# Substitutions in a nanobody against a bacterial DUF5069 protein

The starting design was a 126-residue nanobody that lay against a bacterial DUF5069 domain-containing protein, using CDR2, CDR3 and one face of its framework. All structures and binding effects here were computed, and none was measured.

Target: MLRPPHMTAPSVPRSAYDQVDGLLYFARMLDKIRLHARGELREDFHGNLGKGADHWCVGFLHVDYETLTHRVLEGGSDEEVLNWCHAKGRSLNDVDRLVWNQFIKKLGWNDFATPRLEVLKTQSGFADRGDIQTMMEYFEVDEGRKP

Starting nanobody: QVQLVETGGGLVQPGGSLRLSCTASGFTFSNVTMNWVRQAPGKGLEWLSGINRGGARTYYADSVKGRFTISRDNAKNTLYLQMNSLQPDDTAVYFCAKQNLVTDSKGRPRNVLDYWGQGTQVTVSS

The two are predicted to dock like this:
């Protein structure tokens, strides 16, 4: 049995399904910021930092992405950063969390993002995968968290 | 039993080309991101390139970008590295490595290279 020296490939971020105080995606956005600052984020994520779902997430919280980036790099937990977002931007109630979570979970299914999802599925060899119907489901398979 | 076997190394002159192959067994090759890594004499390990399970997305270290091309043939369980414009500092043992996603002690996902081949020597010298 040969165990190689510890080495890692460039990282993918944590799952968009991970929650911070019941809010989906936010942990993934913060993880991308931290990974990028350490030089560990896989290069195909670099051009999309602060765009797409990142842009929508910070817009929903009423915070600026660049300002958030600086706050993340000061340290602290995901929960501490989310609380900072609530203080700097806006608080979220249970309805806000429901609306955001349902939006992000269904992104790519019968909506404006469906064409992009189909392109991504084809590029990754998943064109025949009828079980991948959303962007988040696509991320899980493409990034190796699910077969 | 996971097995990875690299072939195709050898001696080449500066500016030359080589194509490395890595045959895989003991796992579902088409479900796994694969990587190339090298170790030059007296140096640590250097990650070079990765390719996703479907083969459409490729990633490269800056040191080899534009000169090396990773590819795979899932029907043959084989990973490739085409190396062009080779320079003396490309001299190294080249390893094929299987990627696995694991969670570290802090709950963060990490792409570890959990199985490697024995490597194939590439020597670039006049």
């Amino acid at each position: 049995m040969l165990r190689p020296p510890h080495m890692t490939a460039p990282s993918v971020p944590r799952s968009a399904y991970d929650q911070v105080d019941g809010l989906l995606y936010f942990a993934r956005m913060l993880d991308k910021i931290r990974l990028h600052a350490r030089g560990e984020l896989r290069e195909d994520f670099h051009g999309n930092l602060g765009k797409g779902a990142d842009h929508w997430c910070v817009g929903f919280l009423h915070v600026d992405y660049e300002t958030l980036t600086h706050r993340v790099l000061e340290g602290g937990s995901d929960e501490e950063v989310l609380n900072w977002c609530h203080a700097k931007g806006r608080s979220l109630n249970d309805v806000d969390r429901l609306v955001w979570n349902q939006f992000i979970k269904k992104l790519g299914w019968n909506d404006f993002a469906t064409p992009r999802l189909e392109v991504l599925k084809t590029q990754s060899g998943f064109a025949d995968r009828g079980d991948i119907q959303t962007m988040m489901e696509y991320f899980e398979v493409d990034e190796g968290r699910k077969p | 039993q996971v097995q990875l076997v690299e072939t195709g190394g050898g001696l080449v002159q500066p500016g030359g080309s080589l194509r490395l192959s890595c045959t895989a067994s003991g796992f579902t090759f088409s479900n796994v991101t694969m990587n190339w890594v090298r170790q030059a004499p007296g140096k640590g390990l250097e990650w070079l390139s990765g390719i996703n399970r479907g083969g459409a997305r490729t990633y490269y270290a800056d040191s080899v970008k534009g000169r090396f091309t990773i590819s795979r043939d899932n029907a043959k369980n084989t990973l490739y590295l085409q190396m062009n414009s080779l320079q003396p500092d490309d001299t190294a043992v080249y390893f094929c490595a299987k990627q696995n996603l694991v969670t570290d002690s802090k709950g963060r996902p990490r792409n570890v290279l959990d199985y490697w081949g024995q490597g194939t020597q590439v020597t670039v010298s006049s």

Numbering runs sequentially along each chain, with no antibody scheme. The binder's Val37, Leu45, Trp47 and Trp116 cradled the target's N-terminal loop, while its Asn111 and Leu113 paired backbone to backbone with target Ala9 and Met7. Binder Arg57 and Lys65 formed salt bridges with target Asp44 and Glu43, respectively.

## Leucine in place of Ala56

Ala56, in CDR2, rested against target Gln123. The predicted affinity of the leucine variant, set against the starting design, came out ahead. Leucine touched the same residue, so the contacts offered no clear explanation. This variant became the parent, meaning the best design so far and the basis for the next substitution.

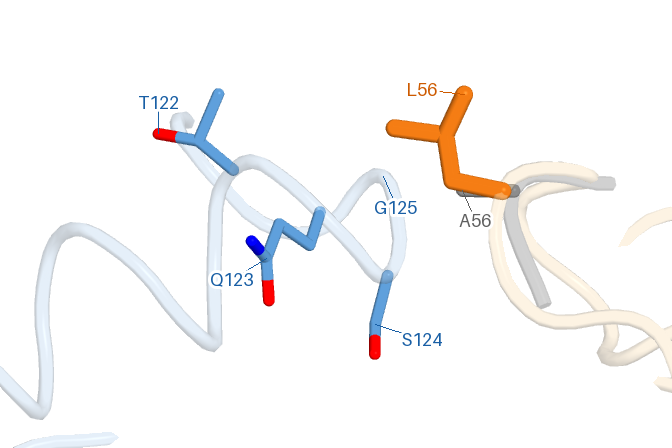
Leucine (orange) in place of Ala56 (gray), with target Thr122 to Gly125 in blue. In every panel, a dashed line is a polar contact in that particular model; a bond that most other predictions lack is treated as absent in the text.

## Tryptophan in place of Arg53

Arg53 of CDR2 lay against target Phe126, near the like charge of target Arg129. In terms of predicted binding, tryptophan made the binder far inferior to the parent. It kept the Phe126 contact and removed the apparent repulsion, but binder Asn52 lost a hydrogen bond to target Ser124. The bulky ring may have shifted the loop.

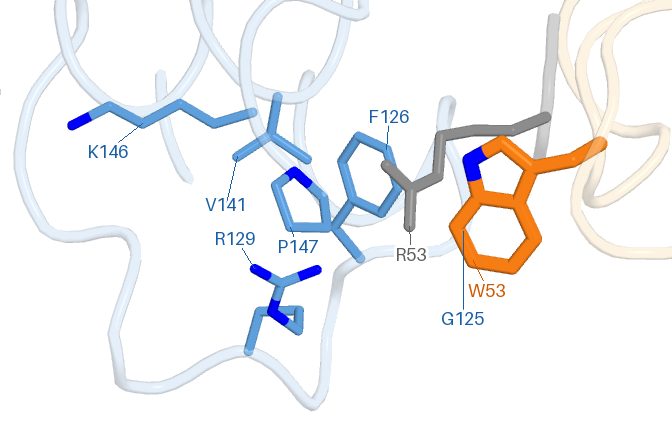
Tryptophan in place of Arg53, with target Phe126, Arg129, Val141 and Pro147.

## Methionine in place of Leu113

Leu113 of CDR3 touched target Met7 and Thr8, besides making its backbone bond. With methionine, the computed affinity fell sharply. These interactions survived and methionine also reached target Ala9, but binder Trp47 lost Ala9 and binder Tyr59 lost target Glu43. The longer chain perhaps displaced framework packing.

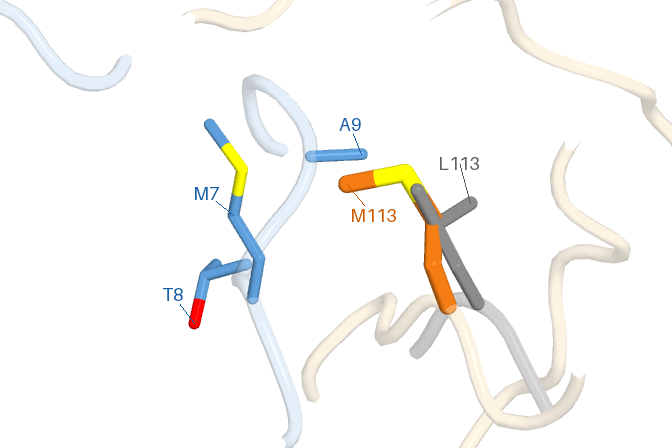
Methionine in place of Leu113, with target Met7, Thr8 and Ala9.

## Isoleucine in place of Pro109

Pro109, in CDR3, leaned on target Arg14. Owing to isoleucine, the modelled complex weakened. The branched side chain found no lasting partner, so it apparently gave up a contact for nothing in return.

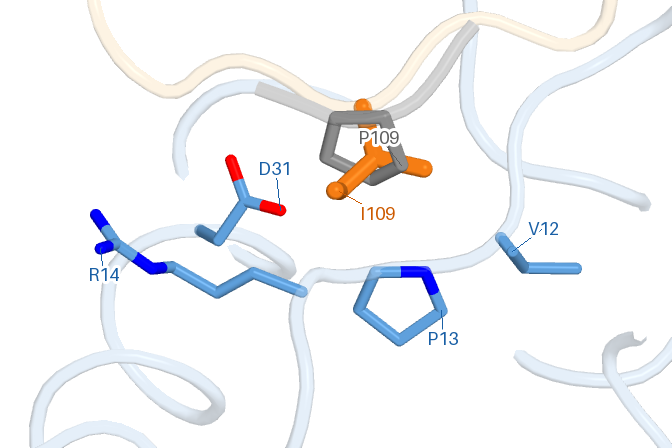
Isoleucine in place of Pro109, with target Val12, Pro13, Arg14 and Asp31.

## Aspartate in place of Gly107

Gly107 of CDR3 only grazed target Arg14. The aspartate variant came out behind the parent in predicted affinity. Despite its complementary charge, aspartate formed no salt bridge and remained at the fringe of Arg14, while binder Tyr59 lost contact with target Glu43.

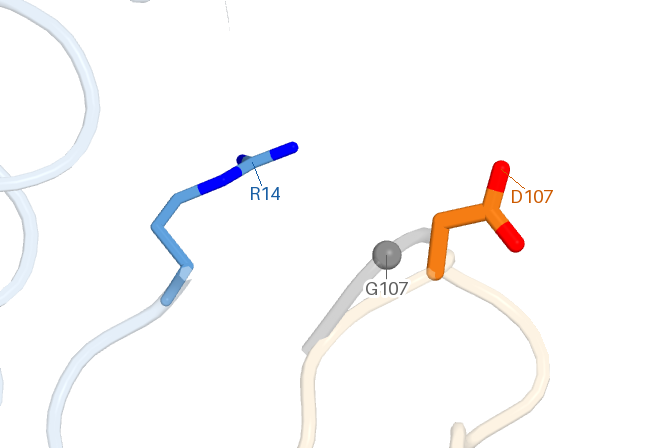
Aspartate in place of Gly107, with target Arg14.

## Phenylalanine in place of Gly107

The same glycine beside target Arg14 was next exchanged for an aromatic residue. Phenylalanine made the binder inferior to the parent in computed binding. The ring settled on nothing in the target. Since two very different side chains both did worse, the loop may depend on glycine's backbone freedom.

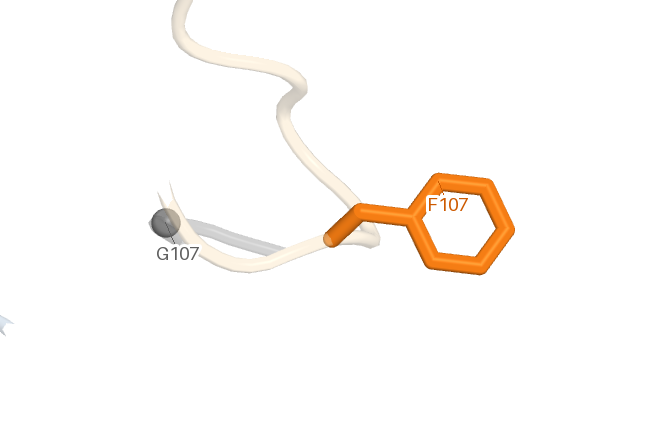
Phenylalanine in place of Gly107, with the old binder laid onto the new pose and no target residue near enough to draw.

## Histidine in place of Leu101

Leu101 of CDR3 sat against target Gly144 and Arg145. With histidine, the predicted affinity dropped steeply. Of those two contacts only Arg145 remained, and binder Asn52 lost its hydrogen bond to target Ser124. A flat, polar ring probably fitted this spot less well than an aliphatic chain.

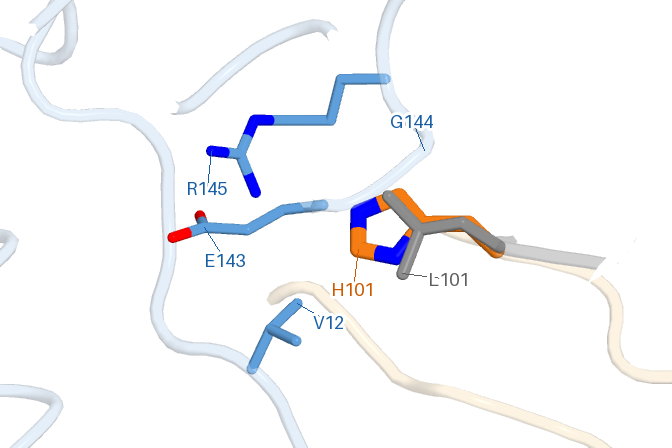
Histidine in place of Leu101, with target Val12 and Glu143 to Arg145.

## Threonine in place of Arg57

Arg57 supplied the CDR2 salt bridge to target Asp44. Owing to threonine, the complex was predicted to weaken. Threonine still touched Asp44 but could not pair with its charge, the likely cost. Nearby, binder Tyr59 lost Asp44, and binder Asn52 switched its hydrogen bond from target Ser124 to Asp142.

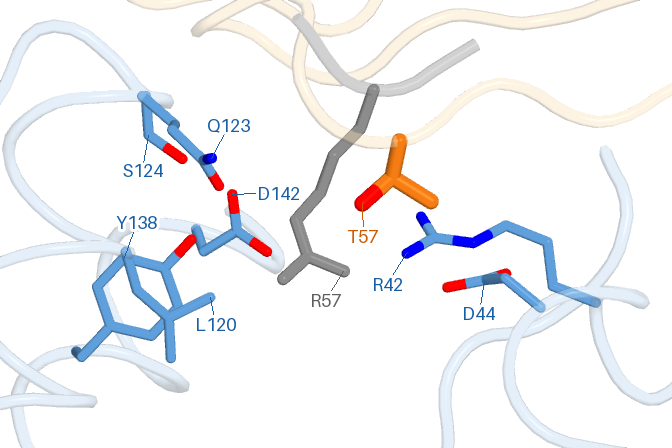
Threonine in place of Arg57, with target Arg42, Asp44, Ser124 and Asp142.

## Asparagine in place of Pro109

The parent still held Pro109 against target Arg14. The predicted affinity of the asparagine variant, set against the parent, came out ahead. Asparagine hydrogen-bonded to the backbone of target Pro13, suggesting that a short amide had the right reach for this exposed main chain. The substitution was carried forward.

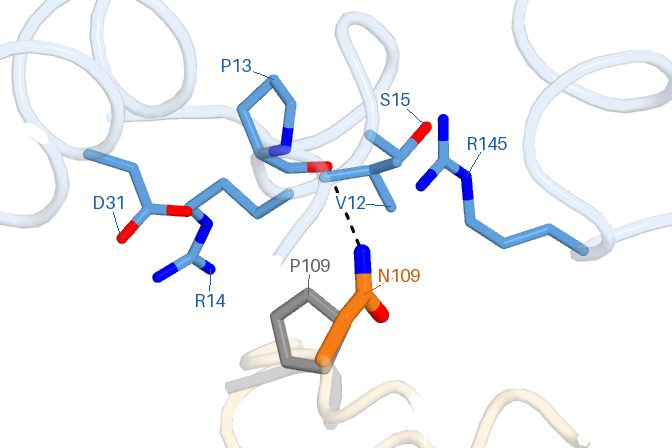
Asparagine in place of Pro109, with target Val12 to Ser15.

## Tryptophan in place of Leu101

Binder Leu101 again started against target Gly144 and Arg145. In modelled binding, tryptophan left the binder far inferior to the parent. It touched target Val12 and Gly144 and hydrogen-bonded to the backbone of target Glu143, but lost Arg145. As with histidine, a ring seemed a poor replacement for leucine's shape, even with new contacts.

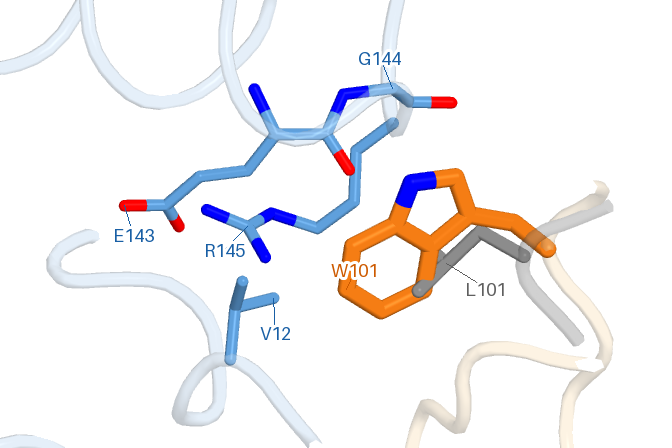
Tryptophan in place of Leu101, with target Val12 and Glu143 to Arg145.

## Lysine in place of Asn109

Binder Asn109 held the hydrogen bond to target Pro13. With lysine, the expected affinity fell a long way. The bond vanished and no stable contact replaced it. A positive charge near target Arg14 and Arg145 may have added to the penalty.

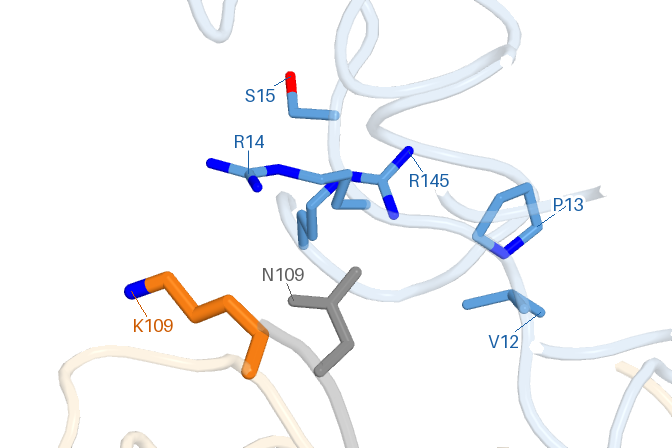
Lysine in place of Asn109, with target Pro13, Arg14 and Arg145.

## Tyrosine in place of Asn109

This variant replaced the same asparagine, bonded to target Pro13. Owing to tyrosine, the computed complex weakened. The ring lay against target Arg14 and Arg145, but that packing apparently did not repay the lost bond to the backbone.

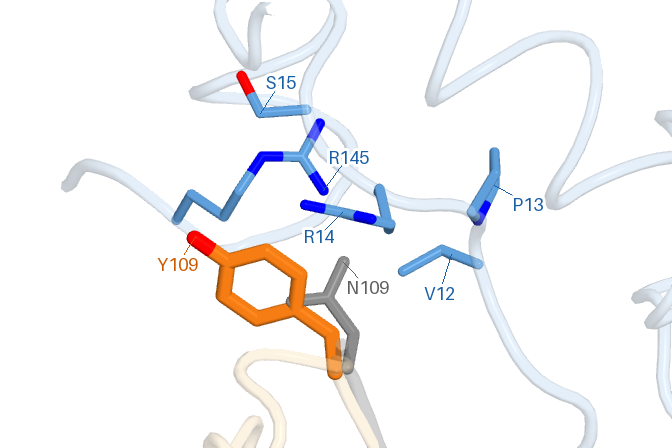
Tyrosine in place of Asn109, with target Pro13, Arg14 and Arg145.

## Tyrosine in place of Arg108

Arg108 of CDR3 had no consistent partner on the target. In predicted affinity, the tyrosine variant came out ahead of the parent. Tyrosine nestled against target Arg14 and Asp31 and hydrogen-bonded to Arg14. It probably helped by engaging an idle position, and perhaps by removing a positive charge near that arginine. This variant became the parent.

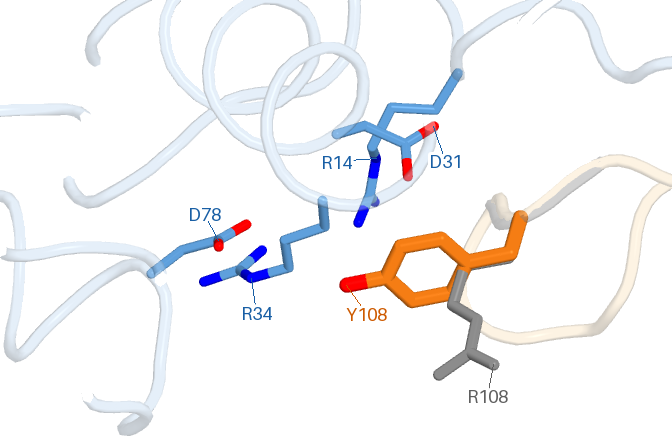
Tyrosine in place of Arg108, with target Arg14, Asp31, Arg34 and Asp78.

## Glutamate in place of Gly54

Gly54 of CDR2 lightly brushed target Ser124 and Gly125. In terms of predicted binding, glutamate made the binder superior to the parent, and it was kept. It lay along target Gly125 and Phe126. Binder Asn52 gained a bond to the backbone of target Ser124, binder Leu56 moved from target Gln123 to Ser124, and binder Asn109 reached target Val12. With no new salt bridge, closer seating seemed the likelier cause.

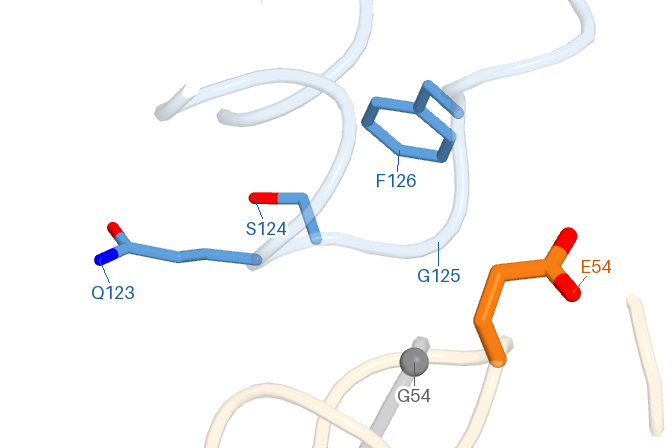
Glutamate in place of Gly54, with target Gln123 to Phe126.

## Alanine in place of Leu56

Binder Leu56 now touched target Ser124 and Gly125. With alanine restored, the predicted affinity stayed about where it was. Alanine kept the Ser124 contact, though binder Arg57 lost a hydrogen bond to target Tyr138. Leucine's earlier advantage may have faded once Glu54 engaged the same target loop. The parent retained leucine.

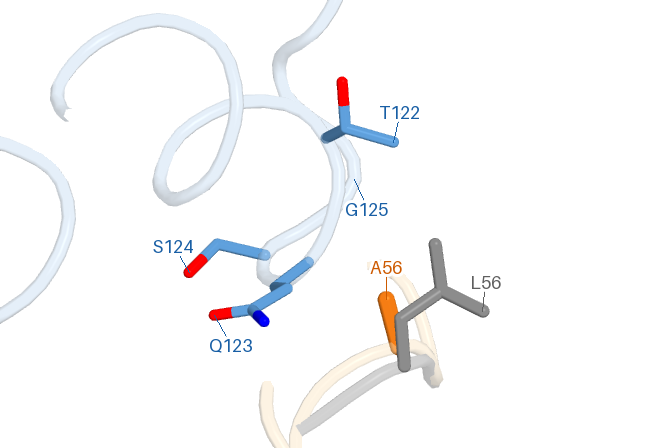
Alanine in place of Leu56, with target Thr122 to Gly125.

## Alanine in place of Tyr115

Tyr115, at the end of CDR3, rested on target Met1. With alanine, the modelled complex held about as well as before. The contact disappeared, suggesting that touching a probably mobile chain end was worth little. The parent kept its tyrosine.

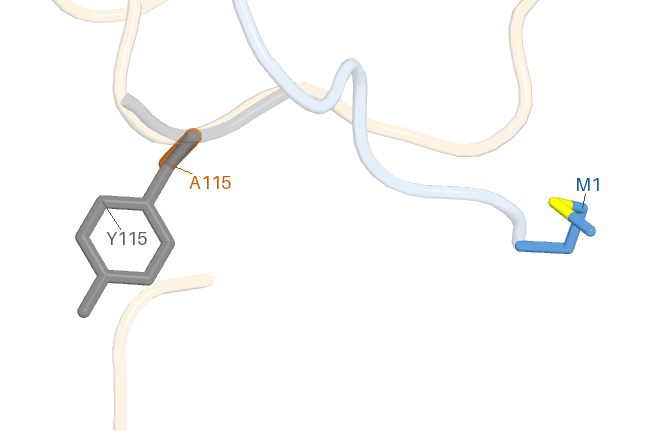
Alanine in place of Tyr115, with target Met1.

## Leucine in place of Asn111

Asn111 of CDR3 lay against target Ala9, paired with its backbone, and also hydrogen-bonded to the backbone of target Pro10. The leucine variant came out behind the parent in computed affinity. It kept the backbone pairing and touched target Ser11 and Val12, but lost the Pro10 bond, a plausible cause. Elsewhere, binder Arg57 gained a salt bridge to target Asp142, while binder Arg57 and Asp62 approached like charges on target Arg42 and Glu43.

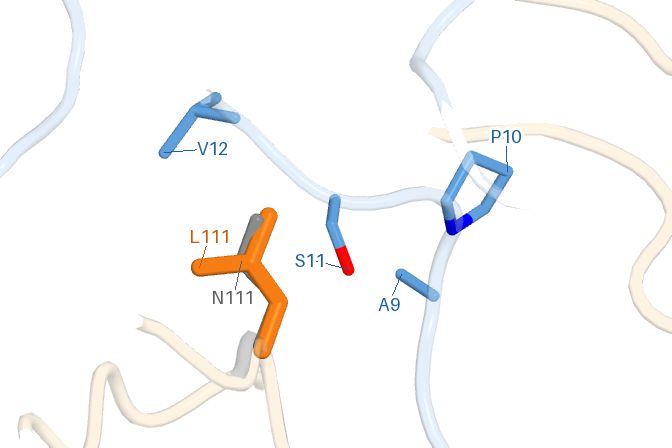
Leucine in place of Asn111, with target Ala9 to Val12.

## The best design and what the target wants

The best design carried glutamate in place of Gly54, leucine in place of Ala56, tyrosine in place of Arg108 and asparagine in place of Pro109. It was predicted to bind far better than the start, with a confidently modelled interface.

Final nanobody: QVQLVETGGGLVQPGGSLRLSCTASGFTFSNVTMNWVRQAPGKGLEWLSGINREGLRTYYADSVKGRFTISRDNAKNTLYLQMNSLQPDDTAVYFCAKQNLVTDSKGYNRNVLDYWGQGTQVTVSS

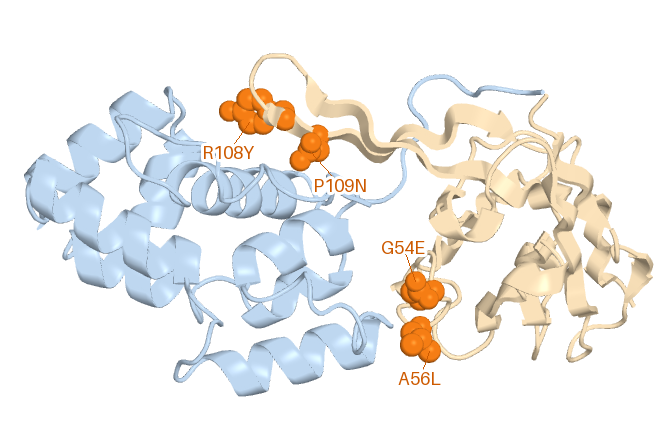
The whole final complex, with the target pale blue, the binder pale orange and the side chains that differ from the start as orange spheres.

Along the target's N-terminal loop, the predictions favored short amides able to bond to exposed backbone: binder Asn109 and Asn111. They also favored Tyr108 against target Arg14 and Asp31, leucine at binder positions 101 and 113, and glycine at 107. The binder's hydrophobic Val37, Leu45, Trp47 and Trp116 covered target Pro4, Met7, Ala9 and Pro10, although these framework positions were never varied.

In CDR2, the predictions favored Arg53 and Glu54 against target Phex126's loop, and Arg57 paired with target Asp44. Binder positions 56 and 115 each tolerated alanine in the final setting.

The largest predicted losses came from rings at binder position 101, tryptophan at 53, methionine at 113 and lysine at 109. The models also argued against adding a side chain at 107 or giving up the polar interactions at 57, 109 and 111. Several losing variants made new contacts, so an added contact is best judged together with whatever it displaces.